# Mutating a minibinder against precorrin-6A synthase

The target is a bacterial precorrin-6A synthase (deacetylating), an enzyme of vitamin B12 biosynthesis. Its site combines an exposed strand edge, the following loop and a helix bearing both hydrophobic and charged side chains.

Target sequence: MIEKIYLIGMGPGDPKYLTLYAVETIKKLKLFLIPAKTGKKSDLTQMRKKIISFVKRKKDYRIIEIPFPERKKGDKYKNLVEEWREIKANILKNILQKETEKEAGFIVWGDPSLYDGYIEIFKNLQKKLNFEIEIIPGISAFQVLSAKHKISLTQIAGTTIFTTPRQLRKMKNIECNTVVFLDNYKTYKIFANSDLKIYWGAYLGTEKEVLFSGRLKDIIEELIRLRDKLKKEKGWIMETYFLIP

Starting binder, 94 residues: GLDDEEDRARLMAELQRRLERLEAENRAAVGDADESQRILFAPVFDSSNPNAVTLYMQRSGDDDAKSGTVNSLPGESLEDFADRFERAAREAMR

Predicted starting complex, target first:
């Protein structure tokens, strides 16, 4: 039975964004659990495997690829999300119980505290199984975004919010600095005629990284053309952006 | 074969598509009123067993997932493996 899981934040792609903590942890482990994407996004799974191979000098380790299906849309999506969360947990439970390795790494893109709820999944498993977790932070796309655009995410005495496209669509006005994750729908179009500035990035932290910025009303059509061209060329897109009122 | 990374990536994508169709068929057959009969599948690959894929299946609300491993046959095409994998999933639904 696995007695300890390391949730390892691998950063956004380029090995230079690995923390020494992540490198040290990967070097000592022989078993890695990778949430796998298929189809057009299989590149993301391959990038995780390449990072592990970069850190490990020998092929003395195993990889278990676990499919993590995309969240479905619609009013019923929260029931479907919960069902998917349950099967993911049961797959992980079976692996924890059957494996002879004492320790394993669970590979997380960027940082474990963001997006996918892995921390909650493993904490719920601890209610059923006796094992420890260790969380290893990583560099996330929004940190690369702010660094590459040379901007601050926060303002003195101000508020910065982190949000999703669904929540962004509910906002009538953007009143503070707003970081938007997981957008595949060009949701910034809602604000196309506004004075908002956008700081945008695709494939942040990778060799395919693209940056773009400006006042939405002035550059929105160019941004859409750039984004659609990139998606067409690569078959997928991974974008993050920052809206400043 | 399954031990070739590009072939395996294509196969896993195909298996996921086939399983998603079975999930949709199941939801249509059981309707909205009986969520406990809904089925989810997941194909899991372990690099220590490069010629196999493990099929996980769970009905909504179950405490555990059932699993079974489908091993490739000598000389079997990826399409034939996917057909056998889908048949295993349909049998598990019964």

All structures and binding outcomes here come from computational prediction, with nothing measured at the bench. Mutations are always in the binder, and each variant is made from and compared with the running best, initially the starting design.

## The binder's strands and neighboring loops

S47→P is predicted to be very harmful. Binder S47 sits just past the first strand, where it rests against target I63 and hydrogen-bonds to its backbone. Proline has no amide hydrogen and restricts the backbone, which probably disrupts this pairing, although the variant yields no reliable pose to inspect.

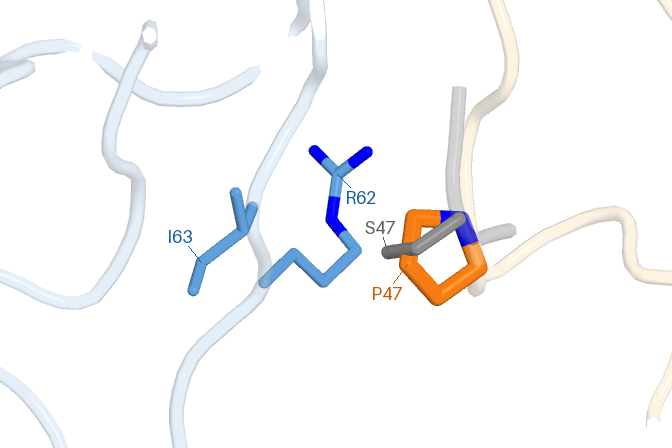
S47→P beside target R62 and I63, with the old side chain in gray, the new one in orange and target residues in blue. These views use one predicted model apiece and draw its polar contacts as dashes; the text goes by what most predictions agree on, which may be fewer bonds.

A42→Q + V44→W, both in the first strand, is predicted to be harmful. Where A42 only grazes the target, Q42 hydrogen-bonds to the backbone of target P67 and meets I91. W44 keeps valine's contact with target I91 and adds I64, I66 and I95. However, the binder shifts, and its L40, P43 and Q58 lose packing. The added bulk may displace it, though this variant cannot apportion the blame.

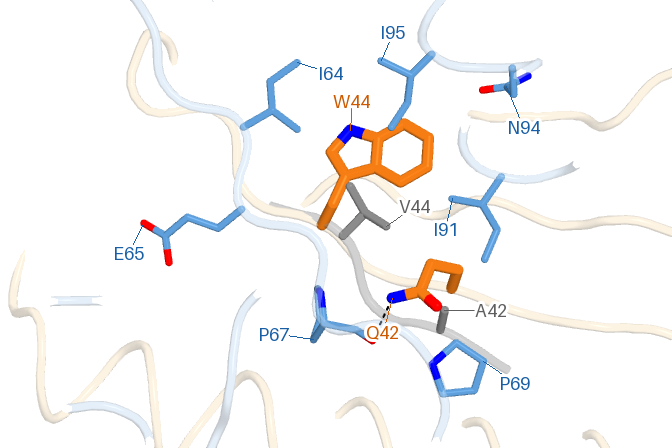
A42→Q + V44→W among target I64, P67, I91 and I95.

For Y56→L, in the second strand, the prediction is harmful. Tyrosine lies against target I91 and N94, while leucine reaches only N94. The pose moves, separating binder V44 from target I91 and binder Q58 from target I87. The aromatic ring seems to help seat the sheet on the target helix.

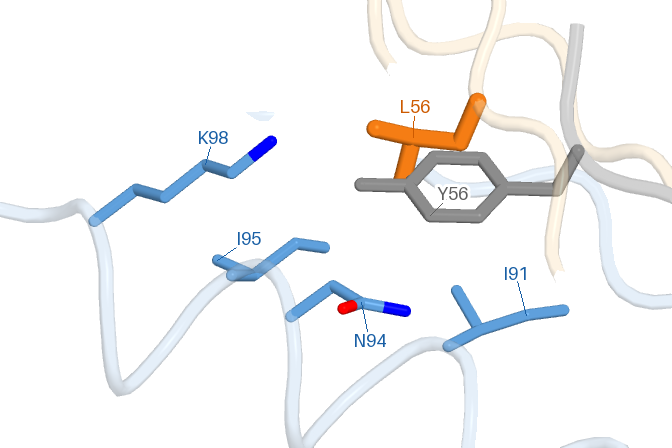
Y56→L near target I91, N94, I95 and K98.

L40→D + A65→N is predicted to be strongly harmful, leaving no dependable pose. Binder L40, in the first strand, nestles against target E83, W84 and I87, whereas loop residue A65 hardly reaches the target. A carboxylate beside E83 and hydrophobic neighbors is a plausible cause, but it is not tested alone.

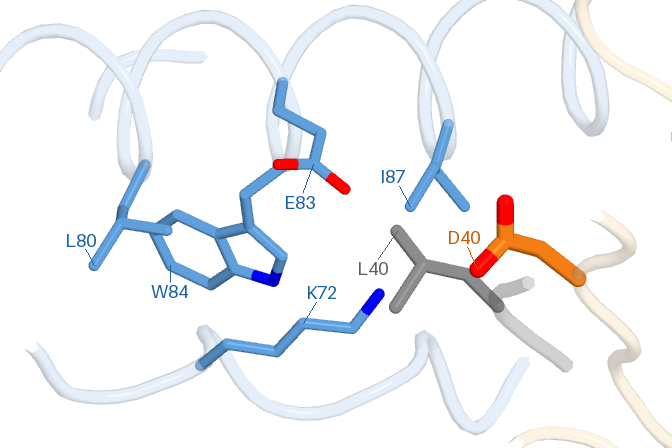
L40→D near target E83, W84 and I87.

V44→F is predicted to be harmful. The ring adds target I66 and I95 to valine's contact with I91, but the binder moves and its Q58 loses both packing on target I87 and a hydrogen bond to N90. As with tryptophan, a larger side chain appears to gain local contact at the expense of the wider fit.

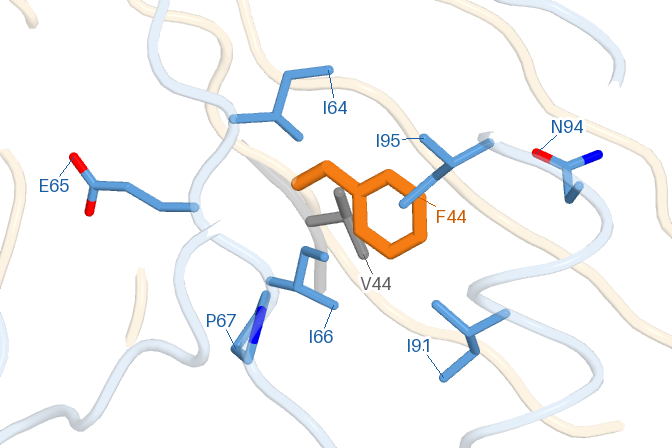
V44→F facing target I66, I91 and I95.

The pair V44→H + D64→N comes out as very harmful in the prediction, with no trustworthy placement of the binder. A polar ring replaces the valine against target I91, and loop position 64 loses the charge that pairs with target K93. Either change could contribute.

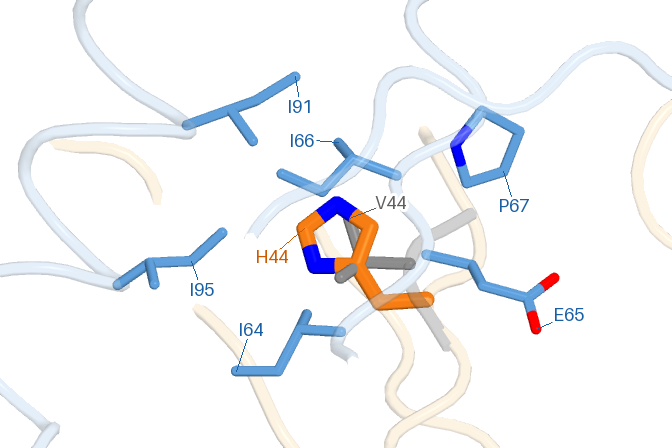
V44→H near target I64, I66, I91 and I95.

L40→I + D63→E is predicted to be harmless, with no clear gain. Isoleucine retains target I87 while giving up E83 and W84. Loop position 63 bonds to target K93 through its backbone, which glutamate does too. These conservative changes seem tolerated, and the starting design remains the running best.

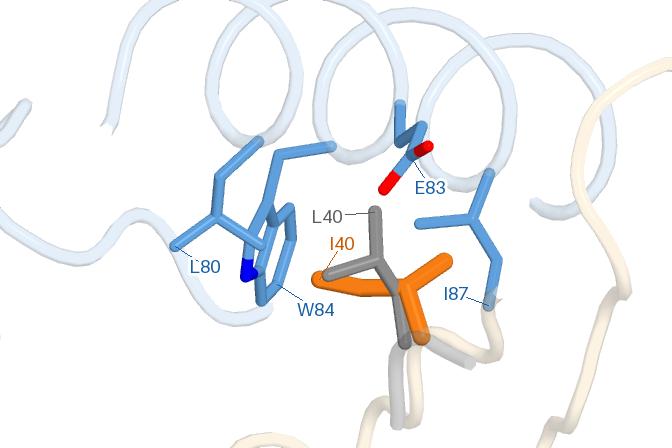
L40→I beside target L80, E83, W84 and I87.

## The first strand and the helix beside it

P43→F is predicted to be helpful and becomes the running best. Both residues lie against target P67, but phenylalanine offers more surface and suits a strand backbone better, either of which may explain the gain. Binder M12 and Q16 now reach target P67 and P69, respectively, and binder V44 trades target I91 for I66.

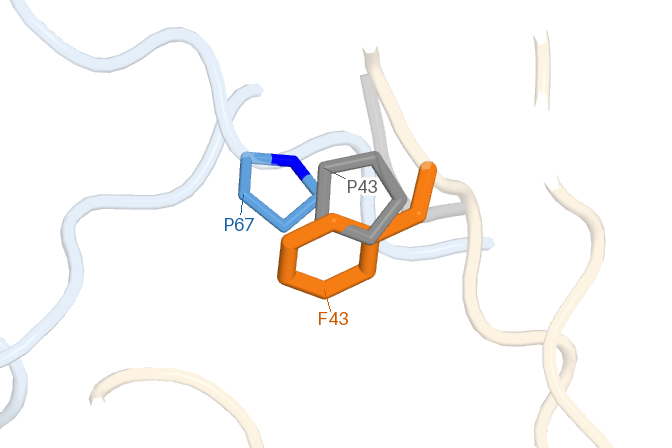
P43→F beside target P67.

E5→W + F41→I is predicted to be harmless and is not carried forward. On the binder helix, W5 still touches target Q46 but lacks glutamate's hydrogen bond to it and salt bridge to target K49. Strand position 41 loses a backbone hydrogen bond to target R71. These polar links appear dispensable, or their loss is offset.

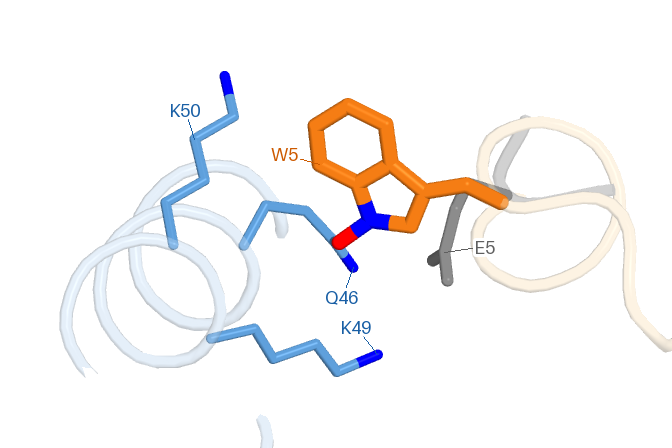
E5→W near target Q46, K49 and K50.

The helix mutation E23→M is predicted to be helpful, and it joins P43→F in the running best. Glutamate's salt bridge with target R71 gives way to methionine lying against target W84. Covering an aromatic surface with a flexible, nonpolar chain is probably worth more here than the charge pair.

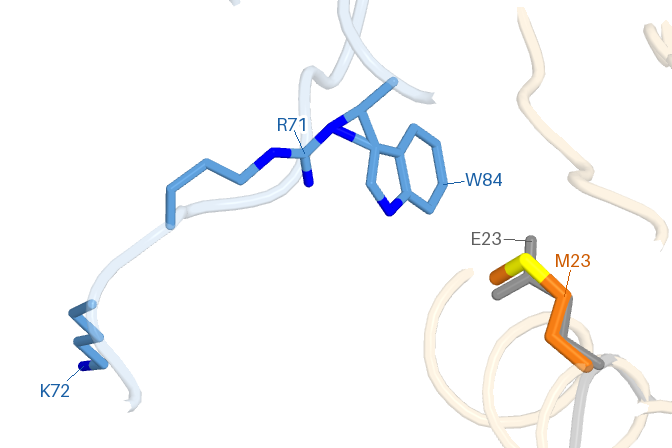
E23→M with target R71, K72 and W84.

## The loops at the rim

E35→S + D64→T is predicted to be harmless, leaving the running best unchanged. Position 35 makes little contact either way. T64 gives up the salt bridge to target K93, while the backbones of binder G61 and D63 gain hydrogen bonds to target E86 and K93, respectively, perhaps compensating.

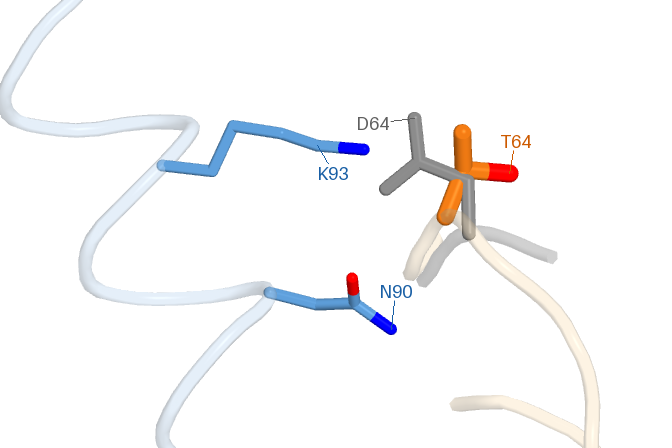
D64→T beside target N90 and K93.

On the current background, S47→P is predicted to be severely harmful. Serine's hydrogen bonds to target I63 disappear, and proline only brushes that residue. This supports the idea that backbone pairing anchors this end of the strand.

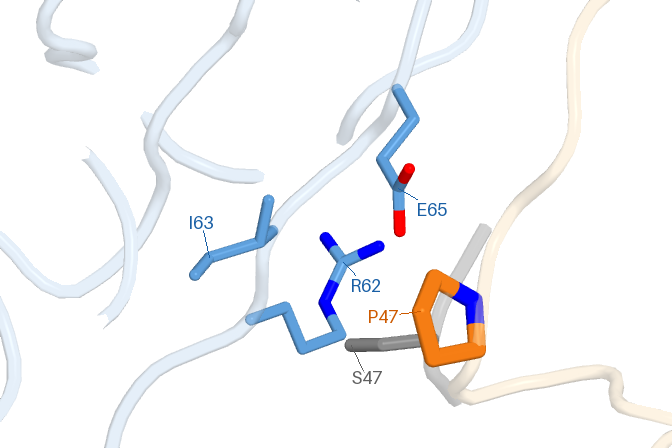
S47→P near target R62, I63 and E65.

D64→W is predicted to be very harmful, and no credible pose emerges. It removes the salt bridge to target K93, but the threonine variant tolerates that loss. Tryptophan's bulk or its effect on the loop is therefore the likelier problem.

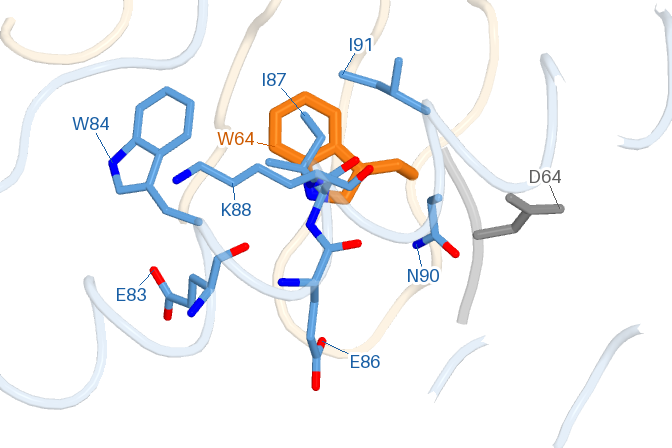
D64→W laid onto the earlier design's pose, with target E83, E86, I87 and N90.

With S48→Y, the predicted effect is harmful. Serine and tyrosine both rest against target R62, so the contacts do not explain the difference.

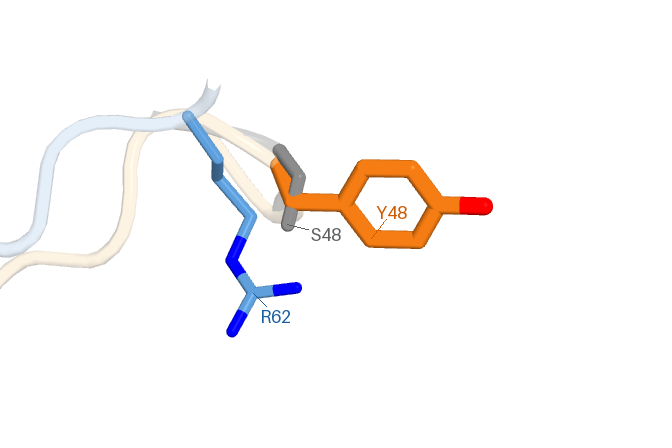
S48→Y beside target R62.

## The helix face and the end of the paired strand

Q16→M + S47→D is predicted to be helpful, and both mutations enter the running best. In the preceding running best, Q16 only skims the target, whereas M16 settles against target T38, P67, F68 and P69. D47 preserves the hydrogen bonds to target I63 and adds a salt bridge with K59 and packing against R62. Nonpolar coverage and charge complementarity are both plausible contributors, and neither is isolated.

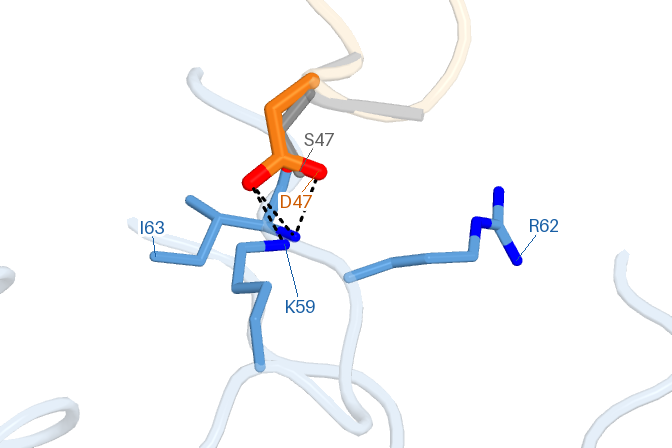
S47→D with target K59, R62 and I63.

M23→F is predicted to be harmful. Methionine's packing against target W84 is lost, and phenylalanine finds no stable partner. Hydrophobicity alone seems insufficient, perhaps because a rigid ring cannot follow methionine's path.

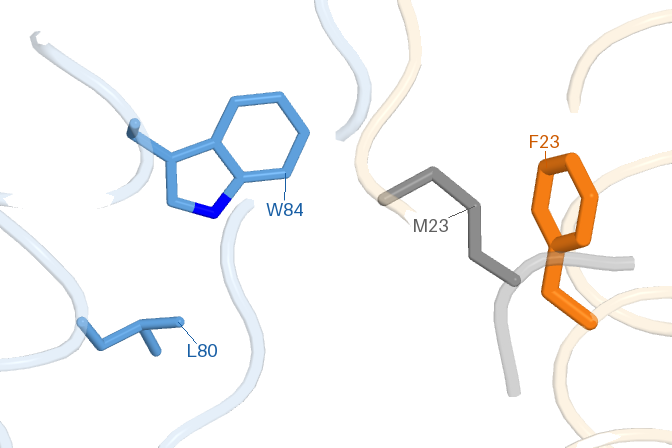
M23→F near target L80 and W84.

For D47→P, the prediction is strongly harmful. Proline removes the salt bridge to target K59 and the hydrogen bonds to target I63. Since it is also damaging in place of serine, lost backbone pairing is the likely common cause.

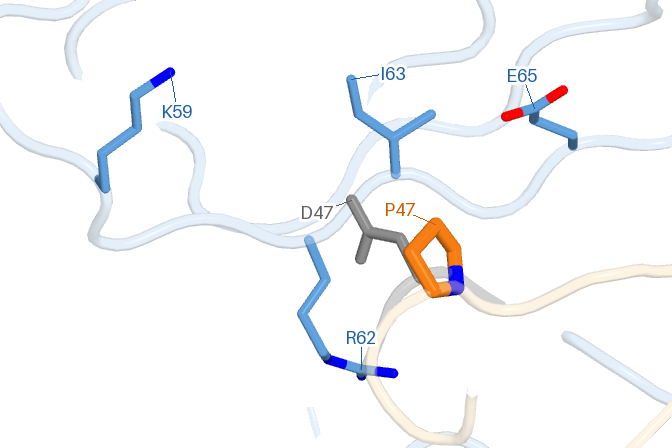
D47→P with target K59, R62, I63 and E65.

## The whole interface

The overall best design carries Q16→M + E23→M + P43→F + S47→D. It is predicted to be far better than the start, with a confidently modelled interface.

Final sequence: GLDDEEDRARLMAELMRRLERLMAENRAAVGDADESQRILFAFVFDDSNPNAVTLYMQRSGDDDAKSGTVNSLPGESLEDFADRFERAAREAMR

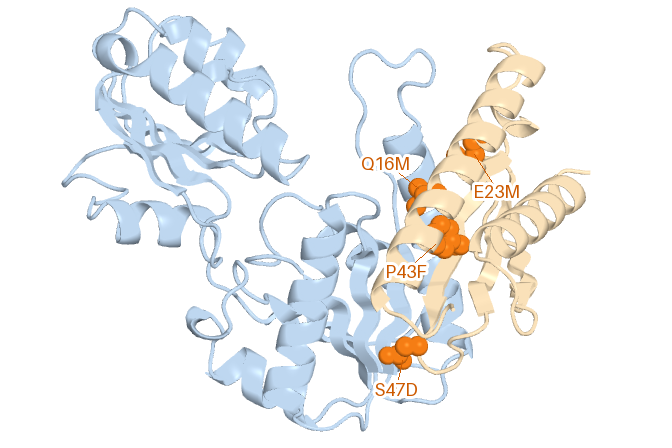
The final complex, with the target in pale blue, the binder in pale orange and side chains that differ from the start as orange spheres.

The predictions favor a binder that pairs with the target's strand edge, using the backbones of positions 45 and 47 against target E65 and I63. Aspartates at binder 46 and 47 complement target R62 and K59. Nonpolar side chains cover the adjoining surface: phenylalanine at 43 on target P67, flexible methionine at 23 on target W84, and methionine at 16 along the target loop, the last tested only together with D47.

Toward the target helix, the predictions favor an aliphatic residue at binder 40, compact valine at 44 and tyrosine at 56, with binder Q58 staying against target I87 and N90. They disfavor proline at 47, aromatic replacements at 23, 44, 48 and 64, and possibly a negative charge at 40. Added contacts appear useful only when the backbone pairing and the seating of the sheet survive.